# Design review: a nanobody against a Microbacteriaceae DUF402 protein

## The starting interface

The starting design was a nanobody (VHH) modelled against a DUF402 domain-containing protein from Microbacteriaceae. Nothing was measured in a laboratory: all structures and outcomes were computed.

Target sequence: MTDDRLPQSPVRPAPGSPLAFRWRKWDGGIHWVHECVYLGRDQWGEWFGQPAGWRSTRPGRDFATDHASVTLLPLSGDYAYTHNAPPHPTSVYIDIAWDVRWDEGTDPTGIDMDLDVVSRVDRGIYIDDRDEWDEHRVAYGYPGEIVEHLDALATELERQVTAGLTPFDPATAAAWLARLAAFGLGPGDAPGAGTATPA

Starting nanobody: QVQLVESGGGLVQAGGSLRLSCAASGFNSRLGRFYWYRQAPGKEREWVAAINVLLGITRYADSVKGRFTISRDNAKNTVYLQMNSLKPEDTAVYYCNVRPPGITPESEEYWGQGTQVTVSA

Modelled complex:
């Protein structure tokens, strides 16, 4: 007999399973789709990895990445934290988001809310795309309560990345990048790669 | 400090209705994402319904679509599950779950203790 006083976590695919992370715009329009694999979870949420050579696409853009990365989707559902494998000049890229979720039997998805927290070797840590944020919050009509929360969230994330707080510390990212690397996935393993012609 | 208390469960005949309540305290529930899950004896927990409170967006599992409605009372910090046309297969313990926004670890994901719903043939 199971003790069901606390419900179990969602059923997830095995680590290493391929899936796509699907970004949306506020109006529901398709945005970036990142081919990736599920890596597992920790106390912060669900972790995904994109091997080098796997694809990222949006309307008008389609390319294979030249580096590996790992991404945390936190249970709060209001940001996505990506860490690029060294020596990439951008180490941290946090998308401010809304309604980030991964329902059972689906791909993970979220609304891109424009603001980003970025760490670059040549520039340090900063909040990016405020001009796009200012334009879109008017054009799309973002609710004021969401605007206030996400602006404050971006500021707090900038502070935590600057302070090196977990999960934004280099050691946490290194551990997840090592888990990704352990699967040995290259461009030939990407979804849809079976039709590719060697360059 | 965050607490969720479910209520409204009970015994009902097939075809009947119940309304479950999830009373929330200890956080700004307007920014919360609320979920109903259920677990029948010997089965895995399954998702039933979700509401993103501020967006007013509701989602339902296929097994309950058209019969169940999730809603929130703006004044009461309470999320409801209206269950109509109940079937014996709806028999389960029903759990409320919330995920507050912001920087939180998984250990701060909050669940109620559950309320039993029994639907007799």
């Amino acid at each position: 007999m199971t003790d069901d006083r606390l419900p179990q976590s969602p059923v997830r695919p095995a680590p290493g399973s391929p899936l796509a992370f699907r970004w949306r715009k506020w109006d529901g329009g398709i945005h970036w789709v990142h081919e990736c694999v599920y890596l597992g979870r920790d106390q912060w949420g669900e972790w995904f990895g994109q091997p080098a050579g796997w694809r990222s696409t949006r309307p008008g853009r389609d390319f294979a990445t030249d580096h590996a990365s790992v991404t945390l989707l936190p249970l709060s559902g209001d940001y996505a934290y990506t860490h690029n494998a060294p020596p990439h000049p951008t180490s941290v890229y946090i998308d401010i988001a809304w309604d980030v979720r991964w329902d059972e039997g689906t791909d993970p998805t979220g609304i891109d809310m424009d603001l980003d927290v970025v760490s670059r070797v040549d520039r340090g840590i900063y909040i990016d795309d405020r001009d796009e944020w200012d334009e879109h919050r008017v054009a799309y009509g973002y609710p004021g309560e969401i605007v206030e929360h996400l602006d404050a969230l971006a500021t707090e994330l900038e502070r935590q990345v600057t302070a090196g707080l977990t999960p934004f510390d280099p050691a946490t990212a290194a551990a997840w990048l090592a888990r990704l690397a352990a699967f040995g996935l290259g461009p030939g393993d990407a979804p849809g790669a079976g039709t590719a012609t060697p360059a | 400090q965050v607490q969720l208390v479910e209520s409204g469960g009970g015994l009902v005949q097939a075809g009947g209705s119940l309304r479950l309540s999830c009373a929330a305290s200890g956080f700004n529930s307007r920014l919360g994402r609320f979920y109903w899950y259920r677990q029948a004896p010997g089965k895995e927990r399954e998702w039933v319904a979700a509401i993103n409170v501020l967006l007013g967006i509701t989602r339902y599992a296929d097994s309950v679509k058209g019969r169940f409605t999730i809603s929130r009372d703006n004044a009461k910090n309470t999320v409801y599950l209206q269950m109509n046309s109940l079937k014996p297969e709806d028999t389960a313990v029903y759990y409320c779950n919330v995920r507050p926004p912001g920087i939180t670890p998984e250990s701060e994901e909050y669940w109620g203790q559950g309320t039993q719903v029994t639907v007799s043939a």

Numbering ran sequentially along each chain, not by an antibody scheme. CDR1 and CDR2 surrounded target Trp98, flanked by salt bridges from binder Arg30 to target Glu145 and binder Arg59 to target Asp103. CDR3 stretched from the target helix bearing His149 and Leu153 to target Trp44 and Leu75, while the framework met the target's N-terminal loop. Changes always named binder residues, and each design was built on and compared with the best so far, the incumbent.

## CDR3 and CDR1 along the helix

With p.Gly102Glu, predicted affinity fell. The glycine backbone had hydrogen-bonded to target Ser76 and Asp78, and the variant could not be placed reliably. A carboxylate beside Asp78 may have been repelled.

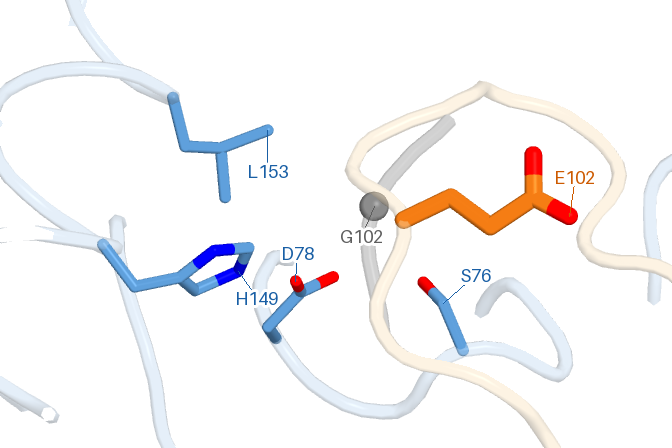
Binder p.Gly102Glu overlaid on the earlier pose near target Ser76, Asp78 and His149, with the old side chain gray, the new orange and target residues blue. Dashes in these pictures mark polar contacts in a single prediction; the discussion ignores those that don't recur across predictions.

The combination of p.Asn28Leu, p.Ile103Val and p.Ser107Gly was a poorer predicted binder and had no dependable pose. Binder Asn28 and Ser107 had only grazed the target, whereas Ile103 had lain against target Leu153, Glu156, Leu157 and Gln160. Shortening it was a plausible but unisolated cause.

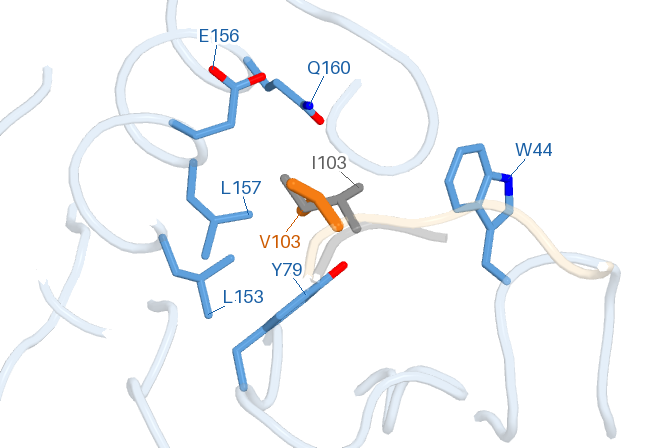
Binder p.Ile103Val near target Leu153, Glu156, Leu157 and Gln160.

The calculation disfavored p.Leu31Pro. The leucine had rested on target Trp98 and His149. Proline, shorter and restrictive to the backbone, probably could not substitute, though no trustworthy pose emerged.

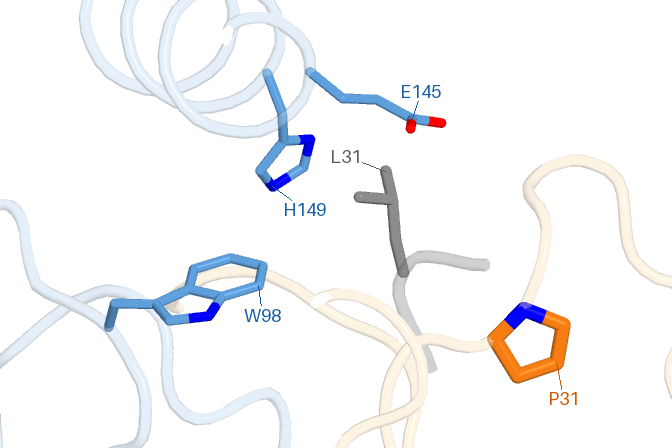
Binder p.Leu31Pro overlaid on the earlier pose beside target Trp98, Glu145 and His149.

Together, p.Pro101Ala and p.Gly102Thr were predicted to strengthen binding, giving a new incumbent. Binder Ala101 kept proline's contact with target His149 and added Trp98, although Thr102 lost glycine's hydrogen bonds. Farther along, binder Pro105 gained a backbone hydrogen bond to target Tyr79 and packing on Gln160 and Phe168. The loop seemed to have resettled, showing that position 102 could accept a small, neutral side chain.

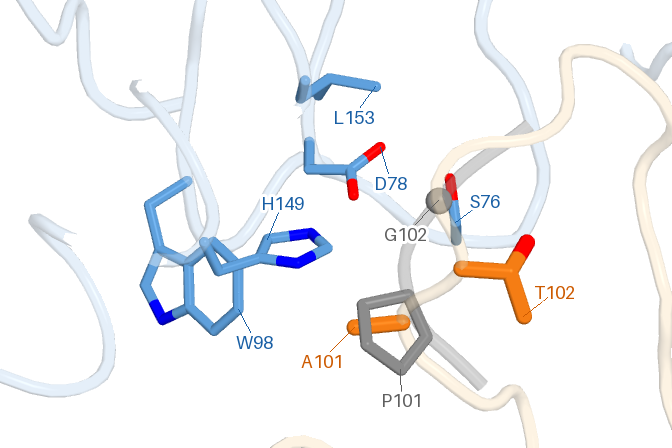
Binder p.Pro101Ala and p.Gly102Thr near target Ser76, Asp78, Trp98 and His149.

## CDR2 and the neighboring loops

Predicted affinity decreased with p.Asn52His, p.Pro100Thr and p.Glu106Leu. Binder Asn52 had hydrogen-bonded to target Asp99, Pro100 had brushed target Ser76, and Glu106 had leaned on target Trp44. A disrupted hydrogen bond or a loosened CDR3 could have been responsible, but the pose was too uncertain to tell.

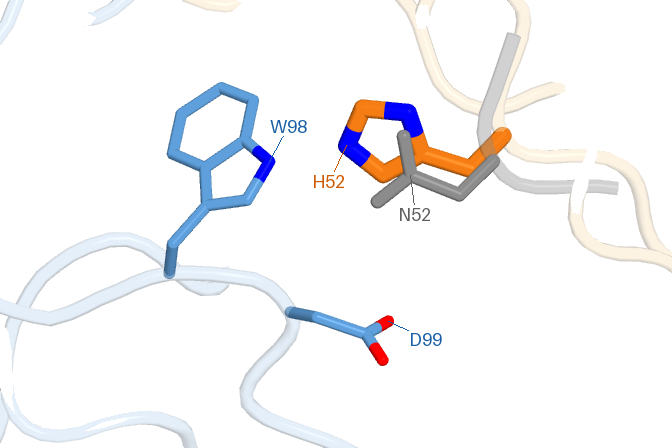
Binder p.Asn52His beside target Trp98 and Asp99.

A design carrying p.Leu54Ile, p.Ile103Leu and p.Pro105Thr was a better predicted binder and became the incumbent. Binder Ile54 added target Trp98 to its contacts with Pro143 and Ile146, and binder Leu103 shifted from target Leu153 and Glu156 to Ala152 and Leu153. Binder Thr105 retained target Gln160 and Phe168 but lost the Tyr79 hydrogen bond. Better-fitting hydrophobic shapes may have helped, although no change was tested separately.

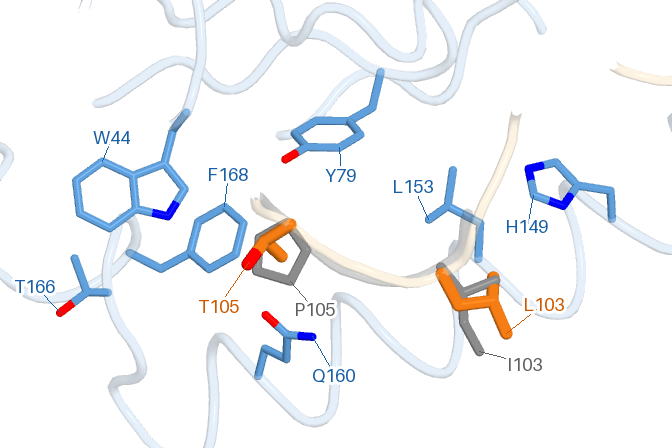
Binder p.Pro105Thr and p.Ile103Leu near target Tyr79, Leu153, Gln160 and Phe168.

Pairing p.Leu55Asp with p.Ser107Asp was predicted to weaken binding greatly, leaving no credible pose. Binder Leu55 had nestled against target Trp26, Trp98 and Asp99, while Ser107 had packed and hydrogen-bonded at target Trp44 and Leu75. Either aspartate could have paid heavily for shedding water, and Asp55 would also have faced a like charge.

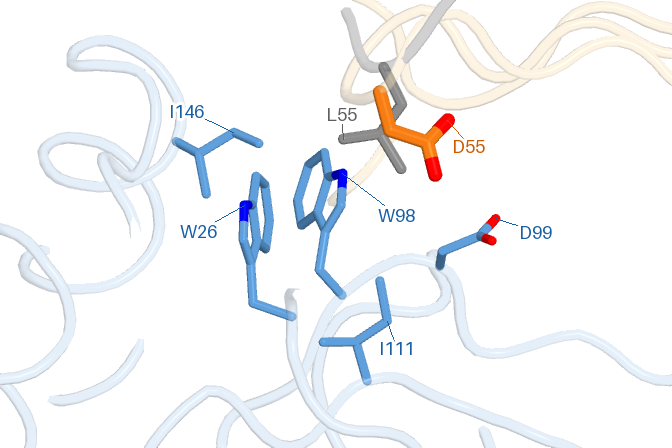
Binder p.Leu55Asp overlaid on the earlier pose among target Trp26, Trp98 and Asp99.

## Positions 30, 106 and their neighbors

On its own, p.Arg30Leu made a far poorer predicted binder, with no reliable placement. Leucine could not reproduce the arginine's salt bridge to target Glu145, suggesting that this charge pair helped anchor CDR1.

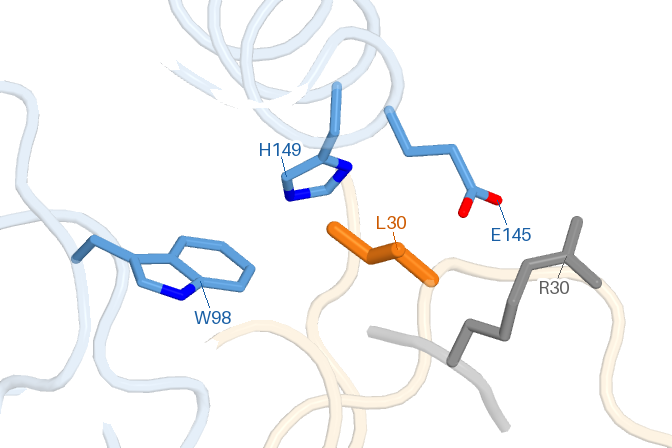
Binder p.Arg30Leu overlaid on the earlier pose near target Trp98, Glu145 and His149.

Predicted affinity rose when p.Glu106Leu was made alone, and the change was kept. Like glutamate, leucine lay against target Trp44, and it also reached Gln43. A nonpolar side chain probably suited the indole ring better. The earlier loss involving this change therefore likely reflected its companions or the different background.

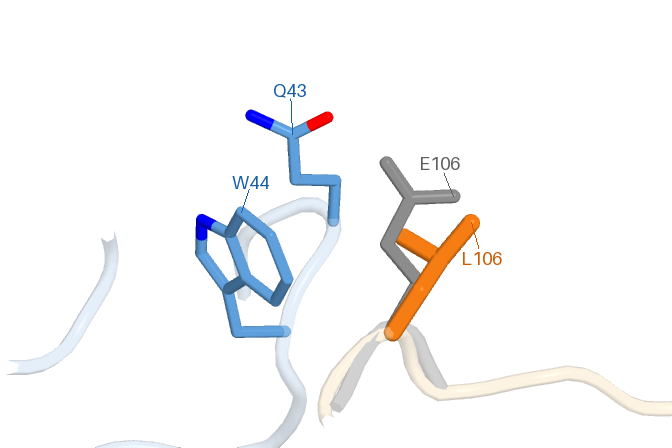
Binder p.Glu106Leu beside target Gln43 and Trp44.

The calculation strongly favored p.Ser29Phe, p.Arg33Ser and p.Ser107Ala together, and this design took over as incumbent. Position 29 made no lasting contact before or after, and Ser33 gave up arginine's hydrogen bonds to the backbone of target Leu75 and Val100. Binder Ala107 still packed on target Trp44 and Leu75, replacing serine's hydrogen bonds there with a backbone bond to Gln43. Binder Asn52 also settled against target Asp99. These contacts did not readily explain so large a gain.

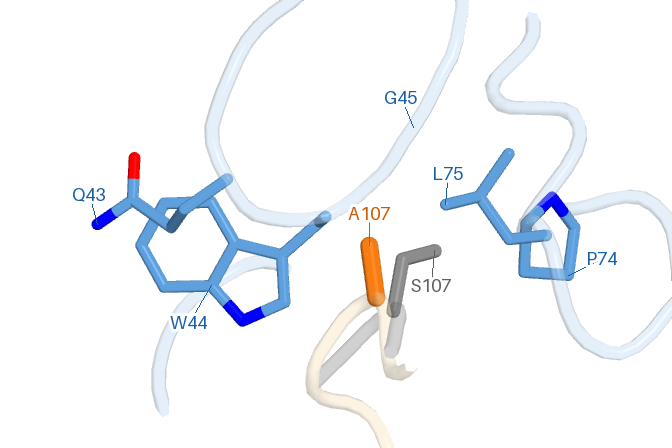
Binder p.Ser107Ala near target Gln43, Trp44 and Leu75.

## The CDR3 side chains and their surroundings

With p.Arg59Asn, p.Arg99Lys and p.Ala101Arg, predicted affinity fell steeply. Binder Asn59 lost the salt bridge to target Asp103, and binder Lys99 no longer rested on target Leu75. The new arginine kept alanine's contacts and formed a salt bridge with target Asp78, which apparently could not offset the losses.

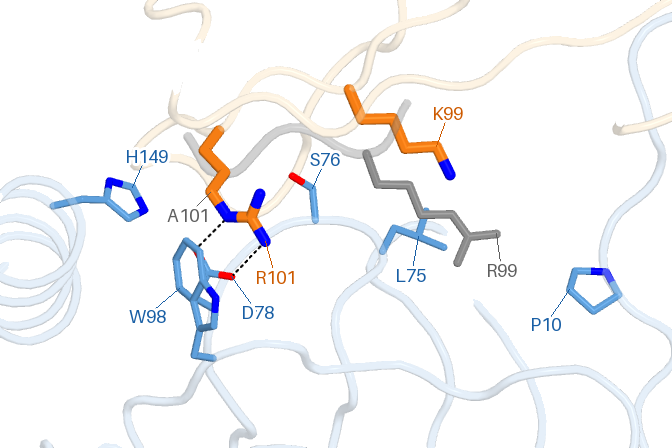
Binder p.Ala101Arg and p.Arg99Lys near target Leu75, Asp78, Trp98 and His149.

The single change p.Leu103Ser decreased predicted affinity. Leucine had covered target Ala152 and Leu153, whereas serine merely skimmed Glu156. This helix face appeared to need a sizeable hydrophobic partner, consistent with the earlier valine-containing design.

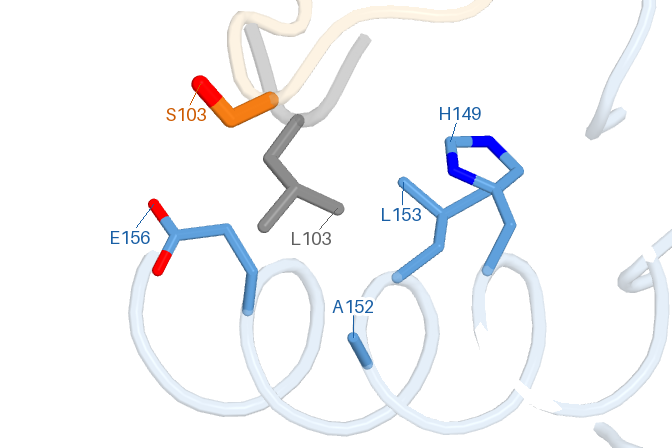
Binder p.Leu103Ser beside target Ala152, Leu153 and Glu156.

Introducing p.Ala101Leu and p.Thr105Met gave a much poorer predicted binder. Binder Leu101 extended to target Ser76 and Asp78. Binder Met105 reached target Tyr79, Leu153 and Leu157 but lost threonine's Gln160 hydrogen bond and Phe168 contact, and binder Leu103 left target Ala152. The extra bulk may have displaced the loop despite touching more of the target.

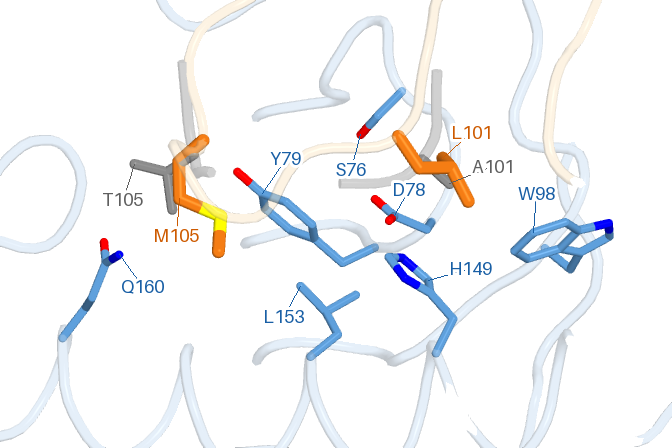
Binder p.Thr105Met and p.Ala101Leu near target Asp78, Tyr79, Leu153 and Gln160.

## The strand and loop beyond target Trp98

The pair p.Asn52Asp and p.Leu106Ala was strongly disfavored by the calculation and yielded no convincing pose. Aspartate replaced a hydrogen-bond donor to target Asp99 with a like charge, while alanine removed most of the side chain covering target Trp44. Either could have contributed.

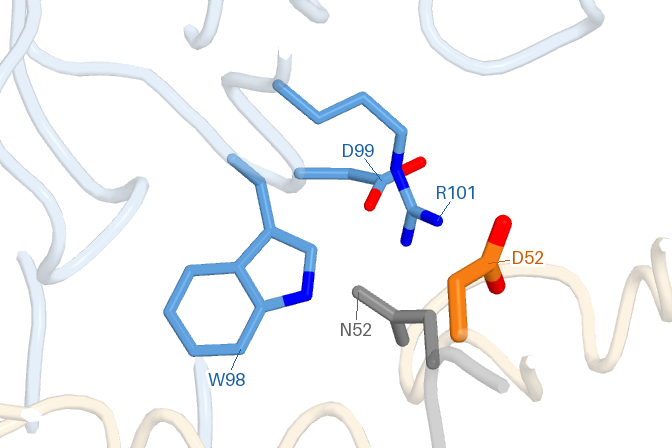
Binder p.Asn52Asp near target Trp98, Asp99 and Arg101.

Predicted affinity decreased sharply with p.Arg59Leu and p.Arg99Lys. Binder Leu59 still touched target Arg101 and Asp103, and binder Lys99 still met target Leu75. The clearest loss was the Asp103 salt bridge, which seemed to matter more than relieving repulsion from target Arg101, though a cost from lysine remained possible.

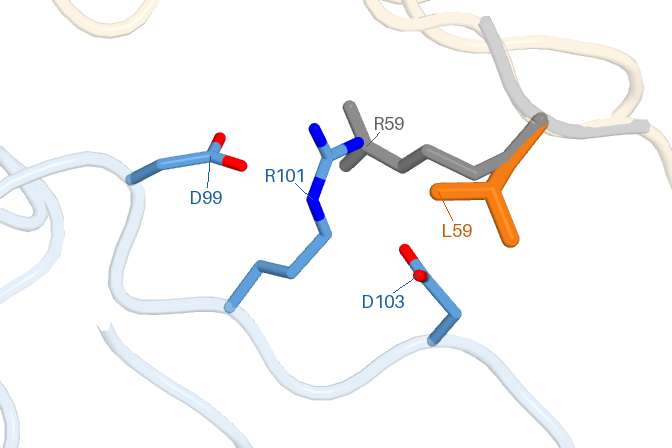
Binder p.Arg59Leu near target Asp99, Arg101 and Asp103.

Combining p.Leu31Met, p.Ile54Val and p.Arg59Asp was predicted to weaken binding substantially. Binder Met31 lost contact with target Glu145, and binder Val54 with target Trp98. Binder Asp59 put a negative charge beside target Asp103, so thinner packing and repulsion may have acted together.

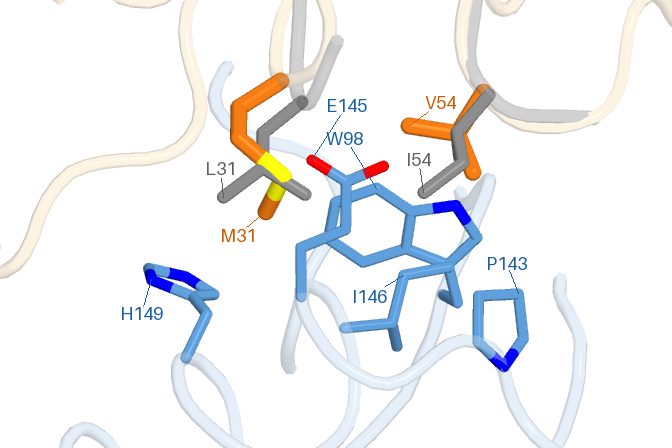
Binder p.Leu31Met and p.Ile54Val near target Trp98, Glu145, Ile146 and His149.

For p.Leu55Glu, p.Ile57Leu and p.Arg59His, predicted affinity fell a long way. Binder Glu55 kept target Trp26 but exchanged packing on Trp98 and Asp99 for a hydrogen bond to Trp98. Position 57 remained peripheral, and binder His59 touched target Arg101 without bridging to Asp103. Every replacement of Arg59 had lost that bridge and fared much worse, although each came with other changes.

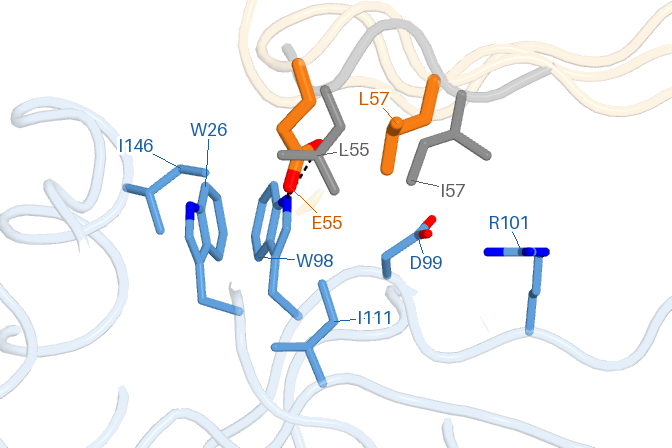
Binder p.Leu55Glu and p.Ile57Leu near target Trp26, Trp98, Asp99 and Arg101.

## What the predictions favored

The best design carried p.Ser29Phe, p.Arg33Ser, p.Leu54Ile, p.Pro101Ala, p.Gly102Thr, p.Ile103Leu, p.Pro105Thr, p.Glu106Leu and p.Ser107Ala. It was a far better predicted binder than the start, with a confidently modelled interface.

Final nanobody: QVQLVESGGGLVQAGGSLRLSCAASGFNFRLGSFYWYRQAPGKEREWVAAINVILGITRYADSVKGRFTISRDNAKNTVYLQMNSLKPEDTAVYYCNVRPATLTTLAEEYWGQGTQVTVSA

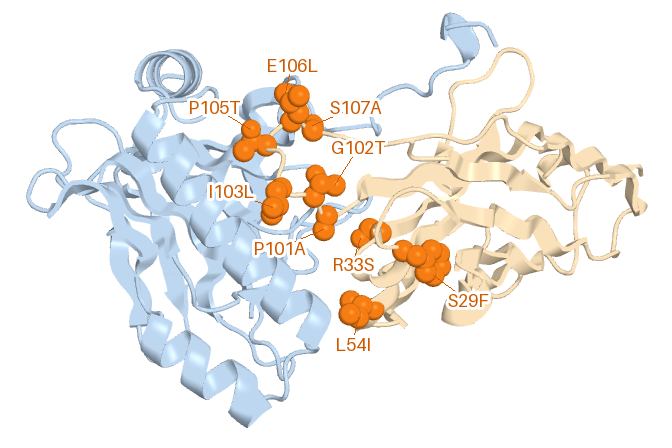
The final complex, with the target pale blue, the binder pale orange and side chains differing from the start as orange spheres.

The predictions favored hydrophobic cover around target Trp98, supplied by binder Leu31, Ile54 and Leu55. Complementary polar partners bordered it: binder Arg30 for target Glu145, binder Asn52 for target Asp99, and binder Arg59 for target Asp103.

In CDR3, they favored leucine at 103 against target Ala152 and Leu153, and at 106 against target Trp44. Compact residues suited the other sites: binder Ala101 by target Trp98 and His149, Thr105 by target Gln160 and Phe168, and Ala107 by target Trp44 and Leu75. Binder Arg99 and Glu109 also rested on target Leu75, the glutamate pairing with target Arg41.

Single changes gave the firmest guidance on what to avoid: losing the charge at 30, proline at 31, glutamate at 102 and serine at 103. Grouped changes argued more tentatively against acids at 52, 55, 59 or 107, bulk at 101 or 105, and replacing binder Arg59 or Arg99.